The surface covered by the binder is a patch of β-strands with loops at its edge. It mixes greasy side chains, exposed strand backbone, and a few charged groups of both signs. It belongs to a DUF2642 domain-containing protein from Paenibacillus, and the sequence shown may be only one domain of it. The binder is a nanobody, a single antibody domain that reaches its target mainly through three loops: CDR1, CDR2 and CDR3.

Everything said below about structure and binding is computed; none of it has been measured.

Target sequence: MNSNQMFNYNVNQPFPHPPTSHHVVVHPVDPYVVETLKSMIGKYVVLETTRGRIDGCVVDSKPDHVILDVYGKKFFVRISEIVWIMPN

Starting binder: QVQLQESGGGLVQAGGSLRLSCAASGSTVRIISEGWYRQAPGKEREFVAGIYSNGRTYYADSVKGRFTISRDNDTVYLQMNSLKPEDTAVYYCAATVVVSGGEYDFYDYWGQGTQVTVSS

Co-folded model of the target and the binder:
């Protein structure tokens, strides 16, 4: 039995297409943490991270990281690594 | 548009003092930190002292106890005491300013520098 015959369609009929798969890229985002950090732009904070404590002035916050000014250097701290935030 | 203007540099004998000033001017801006950096010939620019908008100050280990940073409204001062020949450098004022728009909502601004020369 030839397996190719199961695809012998009438050429005038549309071939059924599988549904288009729409993949939504889901970033792990803590939207309330991001909004909290954005509210603290220009303010001094202490961050506890999984690798230690860092303190500085909040410069900006994006969905996946916060930027601190620490002695004139910019530290890009992953939000996923933040345990707690202490405003000063 | 922020402009930073340094002043107070010059020639001084070892053990002497100088006071640097950095005046900020421009449109309404939100400055979150200001600081002093220095660069000696043939060396990389290095951090000296900084002050945040909340008044907290920070110092490089090499100047701690000898230099004092302070702020009065739009002017930041660096009082330099017990100067050593190794403090000879061009001193730059810098500020981090929060702005709106762009990929990141901040910019760093730099002054043009003032020469400090400490003779033996």

Residues are numbered sequentially along each chain shown, not by an antibody scheme.

In the starting model, CDR1 and CDR2 lie over target residues Ile41, Gly42, Tyr44 and Cys57, with binder Tyr52 and Tyr58 reaching toward target Tyr71. CDR3 covers Val59, Ile67 and Phe76, and its Asp108 forms a salt bridge with target Lys74. Each candidate below changes one or more binder residues in the best design so far, the incumbent.

## Candidate 1: Tyr58Pro/Tyr104Val

The first candidate combines a mutation in CDR2 with one in CDR3. In the starting binder, Tyr58 lies against target Tyr71, and Tyr104 rests on Ile67 and Phe76. Both mutations remove an aromatic ring.

The binder with Tyr58Pro/Tyr104Val is predicted to be a weaker hit than the incumbent. The model gives no reliable placement for either new residue, so their contacts cannot be read. Losing two aromatic surfaces is a plausible cause, but the pair does not show which loss matters more. The starting binder remains the incumbent.

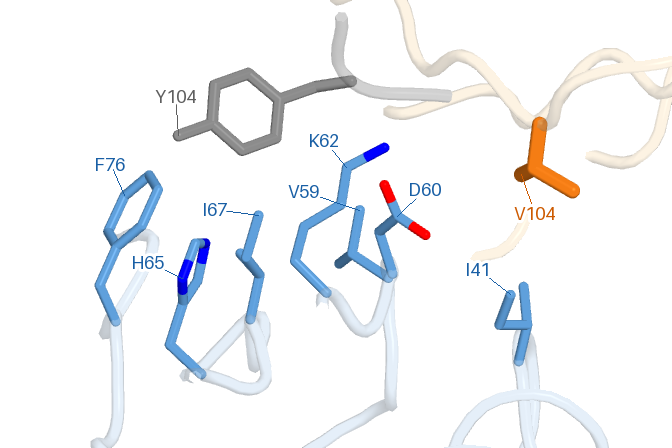
Close-up of Tyr104Val laid onto the earlier design's pose, with the old side chain in gray, the new one in orange, and target residues including Ile67 and Phe76 in blue. These views use one predicted model apiece and draw its polar contacts as dashes; the discussion ignores those that don't recur across predictions.

## Candidate 2: Asp105Pro/Phe106Tyr

Both mutations fall in CDR3. Asp105 sits against target Asp60, an uncomfortable pairing of like charges. Its neighbor Phe106 packs against Val59, Ile67 and Lys74.

Binding of the binder after Asp105Pro/Phe106Tyr is predicted to be on par with that of the incumbent. Pro105 touches Asp60 and Ile67, while Tyr106 keeps Val59 and Lys74 but gives up Ile67. The contacts are largely redistributed, which may be why relieving the charge clash brings no visible net gain. The incumbent does not change.

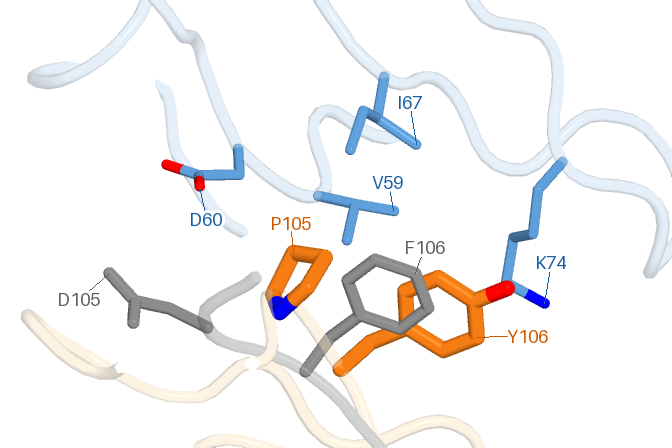
Close-up of Asp105Pro/Phe106Tyr near target residues Val59, Asp60, Ile67 and Lys74.

## Candidate 3: Tyr52Ala/Arg56Phe/Phe106Tyr

Two CDR2 mutations join one in CDR3. Tyr52 packs on Tyr44, Cys57 and Asp69, and its side chain hydrogen-bonds to the backbone of Asp69 and Tyr71. Arg56 lies on Tyr44, and Phe106 covers Val59, Ile67 and Lys74.

If Tyr52Ala/Arg56Phe/Phe106Tyr goes ahead, the incumbent is predicted to be outperformed as a binder of the target, by a large margin. Ala52 makes only slight contact with the target. Phe56 packs on Tyr44 and Asn88, and Tyr106 keeps its predecessor's contacts while adding Phe76. Elsewhere, binder Tyr37 now meets Tyr71 and Gly72. An aromatic ring at 56 plausibly suits target Tyr44, but the three mutations arrive together and none can claim the gain. All three are carried forward in the new incumbent.

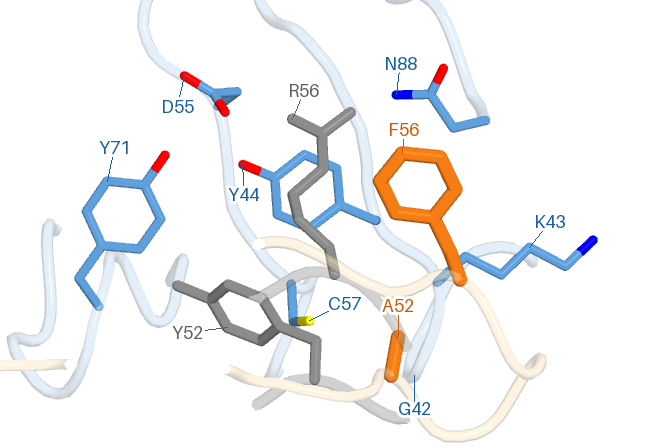
Close-up of Tyr52Ala/Arg56Phe near target residues Tyr44, Cys57, Tyr71 and Asn88.

## Candidate 4: Ala52Leu/Thr96Asp/Asp108Trp

Ala52, in CDR2, grazes Gly42, Lys43, Tyr44 and Cys57. In CDR3, Thr96 packs on Val59 and Lys74 and hydrogen-bonds to Lys74, while Asp108 holds its salt bridge with the same lysine.

The interaction made by the Ala52Leu/Thr96Asp/Asp108Trp variant is predicted to lose a great deal of strength against the incumbent. None of the three new side chains can be placed with confidence. Tryptophan carries no negative charge to pair with Lys74, which may contribute, though the effects of the three mutations cannot be separated. The incumbent stands.

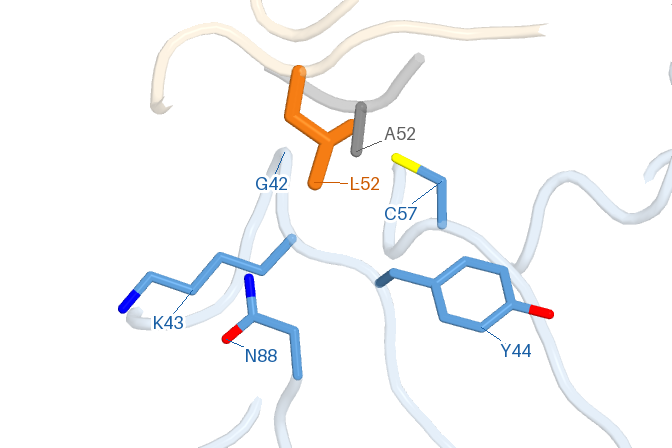
Close-up of Ala52Leu near target residues Gly42, Lys43, Tyr44 and Cys57.

## Candidate 5: Asn54Lys

This single mutation is in CDR2. Asn54 pairs backbone to backbone with target Gly42 and packs on Lys43.

Asn54Lys is likely an improvement, and a clear one by prediction. Lys54 keeps the backbone pairing, packs on Gly42 and Lys43, and adds side-chain hydrogen bonds to the backbone of Ser39 and Ile41. In exchange, Arg30 loses its hydrogen bond to the Ile41 backbone and Ile32 loses Gly42. The longer side chain probably reaches backbone groups that asparagine cannot. Asn54Lys joins the incumbent.

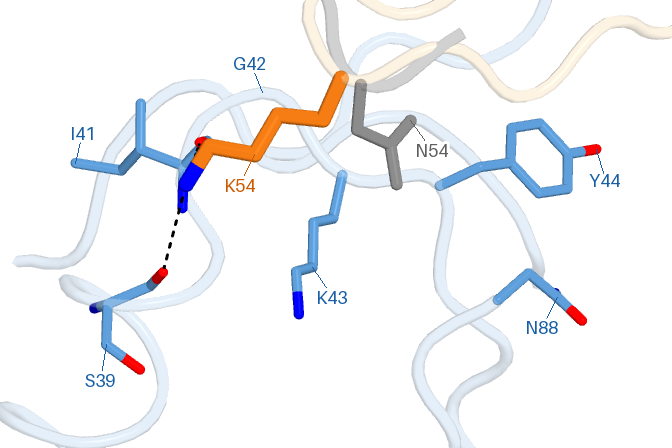
Close-up of Asn54Lys near target residues Ser39, Ile41, Gly42 and Lys43.

## Candidate 6: Arg30Phe

Arg30 belongs to CDR1. In the current incumbent it only brushes Ile41, a loop residue at the edge of the site.

The binder with Arg30Phe is predicted to be a weaker hit than the incumbent. Phe30 settles into no lasting contact with the target. A greasy ring with nothing to pack against probably gains little here, and the incumbent keeps its arginine.

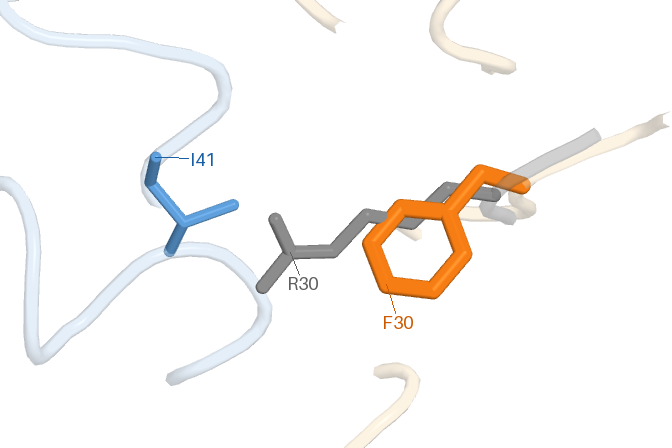
Close-up of Arg30Phe near target residue Ile41.

## Candidate 7: Arg30Gly/Ser33Ile/Ala52Trp

Two CDR1 mutations are combined with one in CDR2. Arg30 has its light touch on Ile41. Ser33 packs on Cys57 and hydrogen-bonds to Asp69, and Ala52 lies loosely over the Gly42 to Tyr44 stretch and Cys57.

Binding of the binder after Arg30Gly/Ser33Ile/Ala52Trp is predicted to be far worse than that of the incumbent. The model cannot position the three replacements reliably. Isoleucine's side chain cannot hydrogen-bond to Asp69, a likely part of the cost, but the three changes are not tested apart. The incumbent is unchanged.

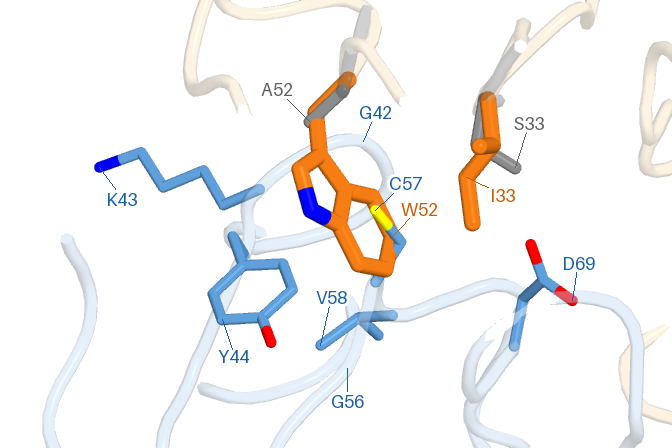
Close-up of Ser33Ile/Ala52Trp laid onto the earlier design's pose, near target residues Gly42, Tyr44, Cys57 and Asp69.

## Candidate 8: Ile32Tyr

Ile32, also in CDR1, packs its branched aliphatic side chain on target Val59. The mutation substitutes a larger, more polar aromatic residue.

If Ile32Tyr goes ahead, the incumbent is predicted to be the better binder of the target by a wide margin. No dependable position emerges for Tyr32. Because this mutation is alone, the loss belongs to it, and the likeliest reason is that the bulkier side chain fits poorly where isoleucine sat. Ile32 stays.

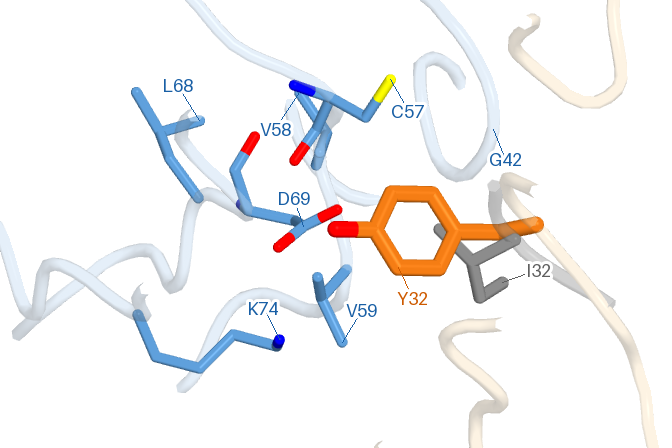
Close-up of Ile32Tyr laid onto the earlier design's pose, near target residues Cys57, Val59 and Asp69.

## Candidate 9: Ser53Ala

Ser53, in CDR2, meets Gly42 twice: once backbone to backbone, and once through a side-chain hydrogen bond to the glycine's backbone. Alanine can make only the first.

The interaction made by the Ser53Ala variant is predicted to keep the strength of the incumbent. Ala53 retains the backbone pairing and packs on Gly42. Lys54 loses its hydrogen bonds to Ser39 and Ile41, yet the prediction hardly moves. The serine hydroxyl therefore seems to contribute little. Without a gain, the mutation is not carried forward.

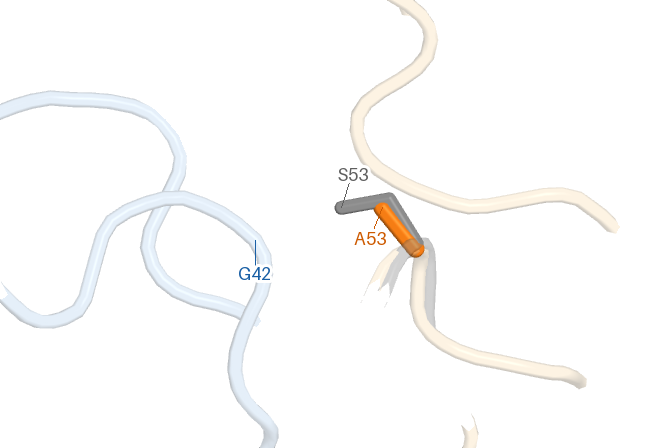
Close-up of Ser53Ala near target residue Gly42.

## Candidate 10: Phe56Pro

Phe56, in CDR2, packs on target Tyr44 and Asn88. Proline is smaller, rigid and not aromatic.

Phe56Pro is likely a setback, and a large one by prediction. Pro56 still touches Tyr44 and Asn88, and nearby residues even gain contacts: Ala52 with Lys43, Lys54 with Ile41, and Gly55 with the Tyr44 backbone. Tyr58 loses Cys57. This tally does not explain so large a drop; the missing aromatic ring is a reasonable suspect. Phe56 remains in the incumbent.

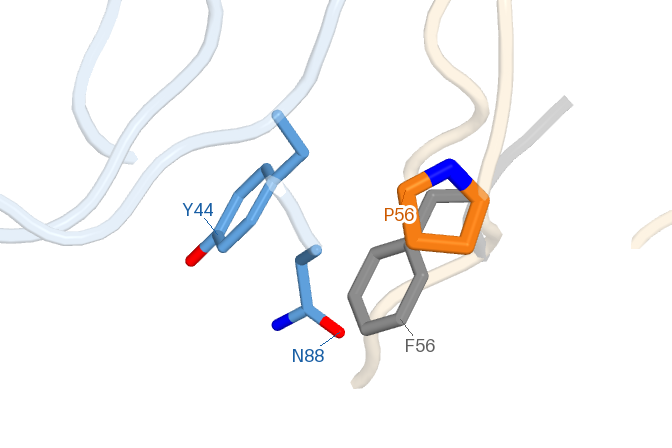
Close-up of Phe56Pro near target residues Tyr44 and Asn88.

## Candidate 11: Arg30Ile/Tyr106Phe/Asp108Asn

One CDR1 mutation accompanies two in CDR3. Arg30 barely reaches Ile41. Tyr106 packs on Val59, Ile67, Lys74 and Phe76, and Asp108 forms the salt bridge with Lys74.

The binder with Arg30Ile/Tyr106Phe/Asp108Asn is predicted to be a much weaker hit than the incumbent. The new residues have no trustworthy modeled positions. Asparagine is close in size to aspartate but uncharged, so losing the salt bridge is a plausible cause, though not an isolated one. The incumbent holds.

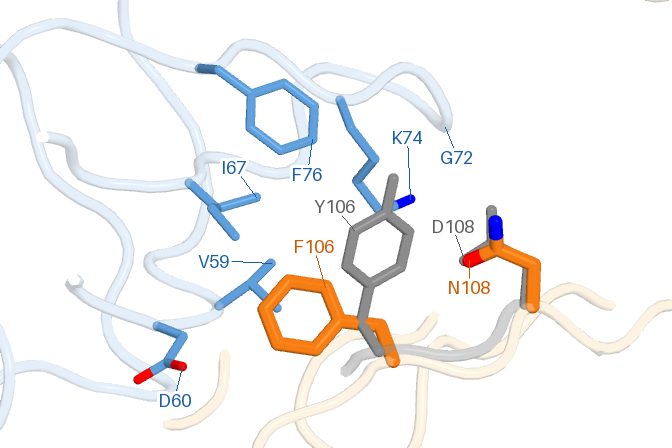
Close-up of Tyr106Phe/Asp108Asn laid onto the earlier design's pose, near target residues Val59, Ile67, Lys74 and Phe76.

## Candidate 12: Ser53His/Tyr104Leu/Asp108Thr

Ser53 has its two hydrogen bonds with Gly42. In the current incumbent, Tyr104 packs on Lys62 and hydrogen-bonds to it through its own backbone. Asp108 again pairs with Lys74.

Binding of the binder after Ser53His/Tyr104Leu/Asp108Thr is predicted to be much worse than that of the incumbent. Once more the model offers no firm placement for the replacements. Threonine, being neutral, cannot restore the charge pairing with Lys74, which may account for part of the loss. The incumbent does not change.

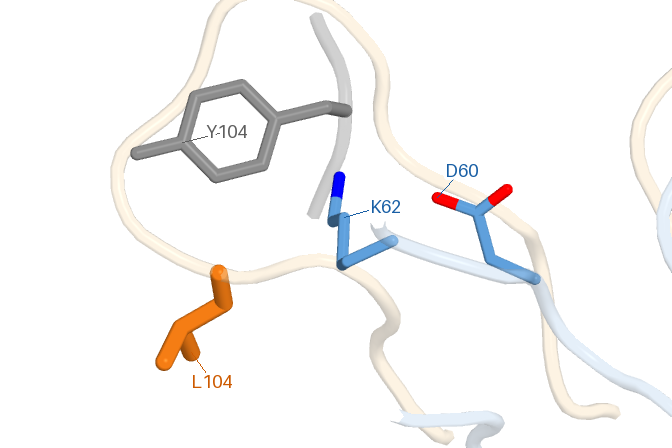
Close-up of Tyr104Leu laid onto the earlier design's pose, near target residues Asp60 and Lys62.

## Candidate 13: Ala52Thr/Phe56Trp/Tyr104Phe

Ala52 makes its slight contacts around Gly42 and Cys57, Phe56 packs on Tyr44 and Asn88, and Tyr104 engages Lys62.

If Ala52Thr/Phe56Trp/Tyr104Phe goes ahead, the incumbent is predicted to be by far the better binder of the target. Yet Thr52 gains a hydrogen bond to the Gly42 backbone and packs on Cys57, Trp56 keeps both of its predecessor's contacts, and Asp105 forms a salt bridge with Lys62. On the other side, Phe104 has no stable contact, and Ser33 and Tyr58 both lose Cys57. These contacts do not settle why the prediction falls so far. None of the mutations is kept.

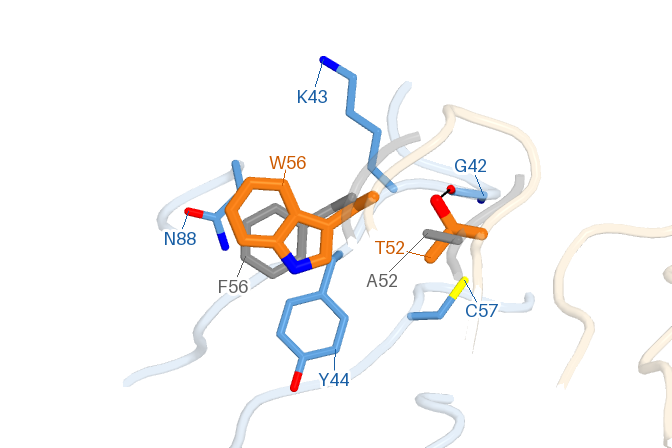
Close-up of Ala52Thr/Phe56Trp near target residues Gly42, Tyr44, Cys57 and Asn88.

## Candidate 14: Phe56Tyr

Here position 56 changes alone. Phe56 packs on Tyr44 and Asn88, and tyrosine adds a hydroxyl to the same ring.

The interaction made by the Phe56Tyr variant is predicted to keep the strength of the incumbent. Tyr56 packs on the same two residues. The shared aromatic ring probably does the work, with the hydroxyl adding little. Phe56 stays in place.

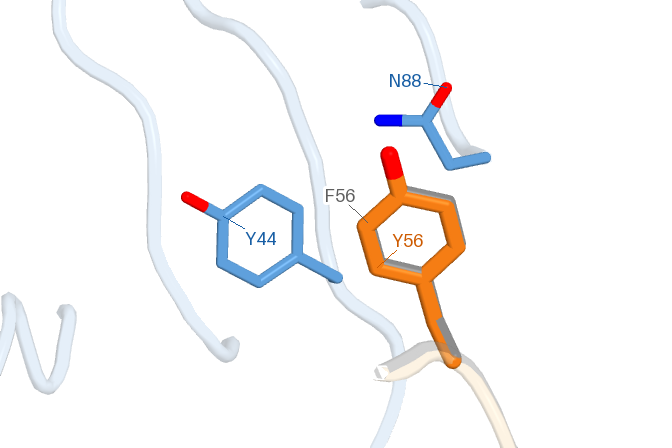
Close-up of Phe56Tyr near target residues Tyr44 and Asn88.

## Candidate 15: Ser53Glu/Glu103Asp

Ser53 bonds to Gly42 through both backbone and side chain. Glu103, in CDR3, has no lasting contact with the target.

Ser53Glu/Glu103Asp is likely an improvement, again a clear one by prediction. Glu53 keeps the backbone pairing and packs on Gly42, while Asp103 just grazes Lys62. Arg30 regains its hydrogen bond to the Ile41 backbone and Ile32 regains Gly42, as Lys54 gives up its bonds to Ser39 and Ile41. The recovered CDR1 contacts may help, but this pair does not divide the credit. Both mutations enter the incumbent.

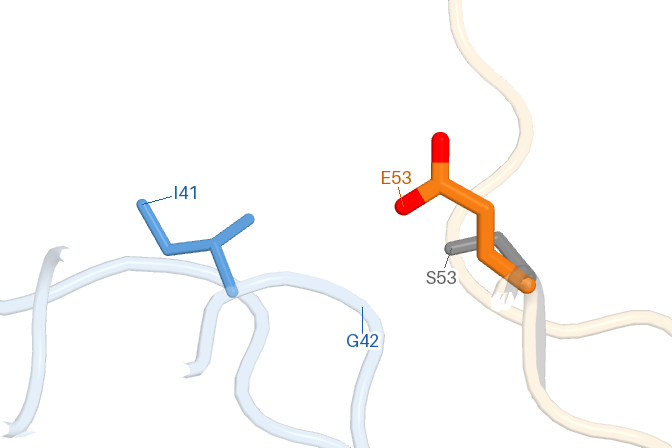
Close-up of Ser53Glu near target residues Ile41 and Gly42.

## Candidate 16: Phe56Tyr/Asp103Ser

Phe56Tyr returns, now on the updated incumbent and beside a CDR3 mutation. Phe56 packs on Tyr44 and Asn88; Asp103 has only its slight contact with Lys62.

The binder with Phe56Tyr/Asp103Ser is predicted to be a comparable hit to the incumbent. Tyr56 reproduces the contacts of Phe56, and Ser103 makes no steady ones. So little contact was at stake at 103 that its loss probably costs little. The incumbent is retained.

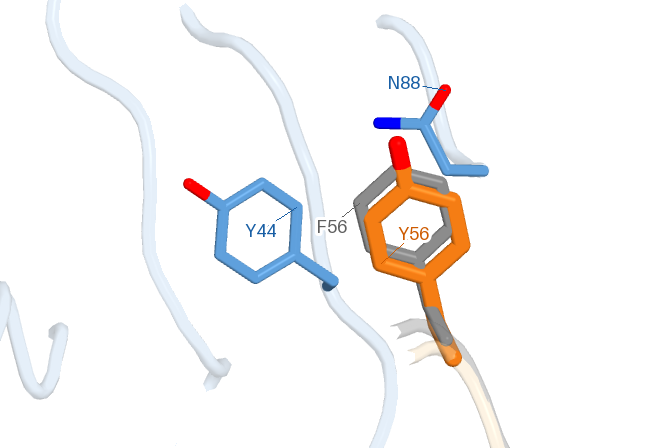
Close-up of Phe56Tyr near target residues Tyr44 and Asn88.

## Candidate 17: Arg30Gly/Val98Asn/Tyr104Asn

Arg30 now hydrogen-bonds through its side chain to the Ile41 backbone. In CDR3, Val98 lightly touches Val59, and Tyr104 packs on Asp60.

Binding of the binder after Arg30Gly/Val98Asn/Tyr104Asn is predicted to be far worse than that of the incumbent. Gly30 and Asn104 make no lasting contacts, while Asn98 only skims Ile41, Val59 and Asp60. Glycine has no side chain with which to replace the arginine's hydrogen bond, a likely share of the loss, but the mutations are not separated. The incumbent stands.

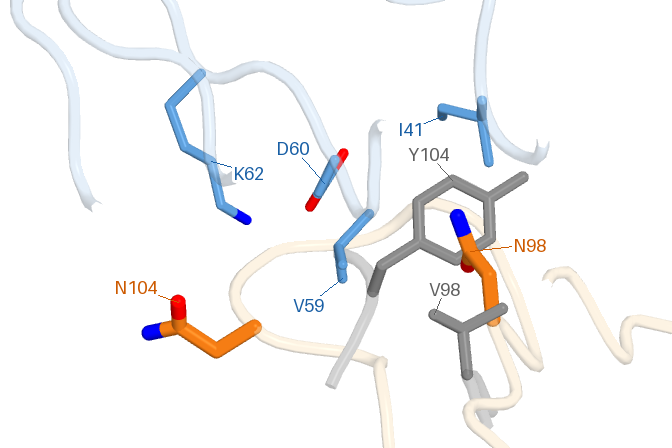
Close-up of Val98Asn/Tyr104Asn near target residues Ile41, Val59, Asp60 and Lys62.

## Candidate 18: Asp103Gln

Position 103 is changed on its own. Asp103 grazes Lys62, and glutamine replaces its charge with a neutral polar group.

If Asp103Gln goes ahead, the incumbent is predicted to be matched as a binder of the target. Gln103 loses even the light contact with Lys62. The negative charge at this position therefore seems to matter little, and Asp103 is left as it was.

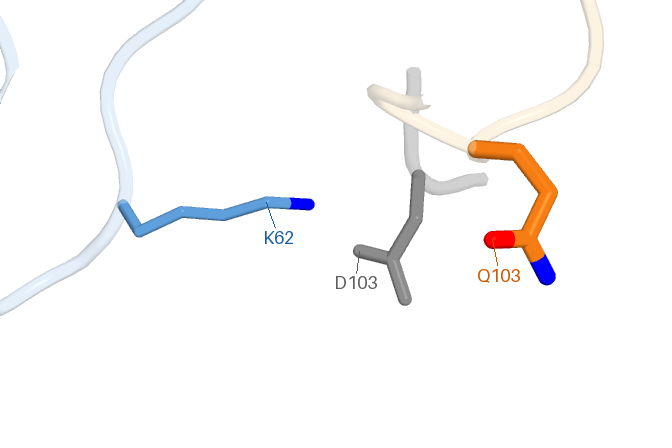
Close-up of Asp103Gln near target residue Lys62.

## The design that results

The overall best is the binder from candidate 15. It carries Tyr52Ala, Ser53Glu, Asn54Lys, Arg56Phe, Glu103Asp and Phe106Tyr, and is predicted to bind far more strongly than the starting design.

Final binder: QVQLQESGGGLVQAGGSLRLSCAASGSTVRIISEGWYRQAPGKEREFVAGIAEKGFTYYADSVKGRFTISRDNDTVYLQMNSLKPEDTAVYYCAATVVVSGGDYDYYDYWGQGTQVTVSS

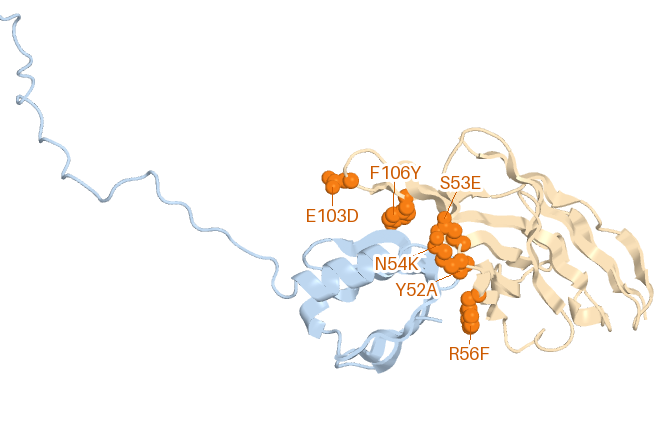
The whole final complex, with the target in pale blue, the binder in pale orange, and the side chains that differ from the start as orange spheres.

## What this target wants from a binder

The predictions favor an aromatic residue at binder position 56, against target Tyr44 and Asn88. Phenylalanine and tyrosine are interchangeable there, proline alone is strongly disfavored, and tryptophan failed only in company. At 32, facing Val59 and Gly42, they favor isoleucine over tyrosine. At 30, they favor arginine, which can reach the Ile41 backbone; phenylalanine alone is weaker.

Along Gly42, the backbone pairing of residues 53 and 54 is the constant feature. Lysine at 54 is favored over asparagine, although its extra hydrogen bonds are absent from the final model, so the source of its benefit is uncertain. Position 53 tolerates alanine, and glutamate arrived with a gain shared with Glu103Asp. Since 103 also accepts serine or glutamine, its side chain appears to matter little.

Around Lys74, the predictions favor keeping Asp108 for its salt bridge and Thr96 for its hydrogen bond. Every candidate that replaced Asp108 fell far behind, but always with other mutations present. The same caution applies to Ser33, which bonds to Asp69, and to the tyrosines at 58 and 104, whose replacements appeared only in weaker combinations.

Position 106 favors an aromatic residue over Val59, Ile67, Lys74 and Phe76; whether tyrosine truly beats phenylalanine is unresolved. Alanine at 52 came with the largest gain, and leucine, tryptophan and threonine there all appeared in much weaker candidates, again never alone. The safest reading is to preserve the aromatic, backbone and charge pairings together, and to avoid proline at 56, tyrosine at 32, and the loss of negative charge at 108.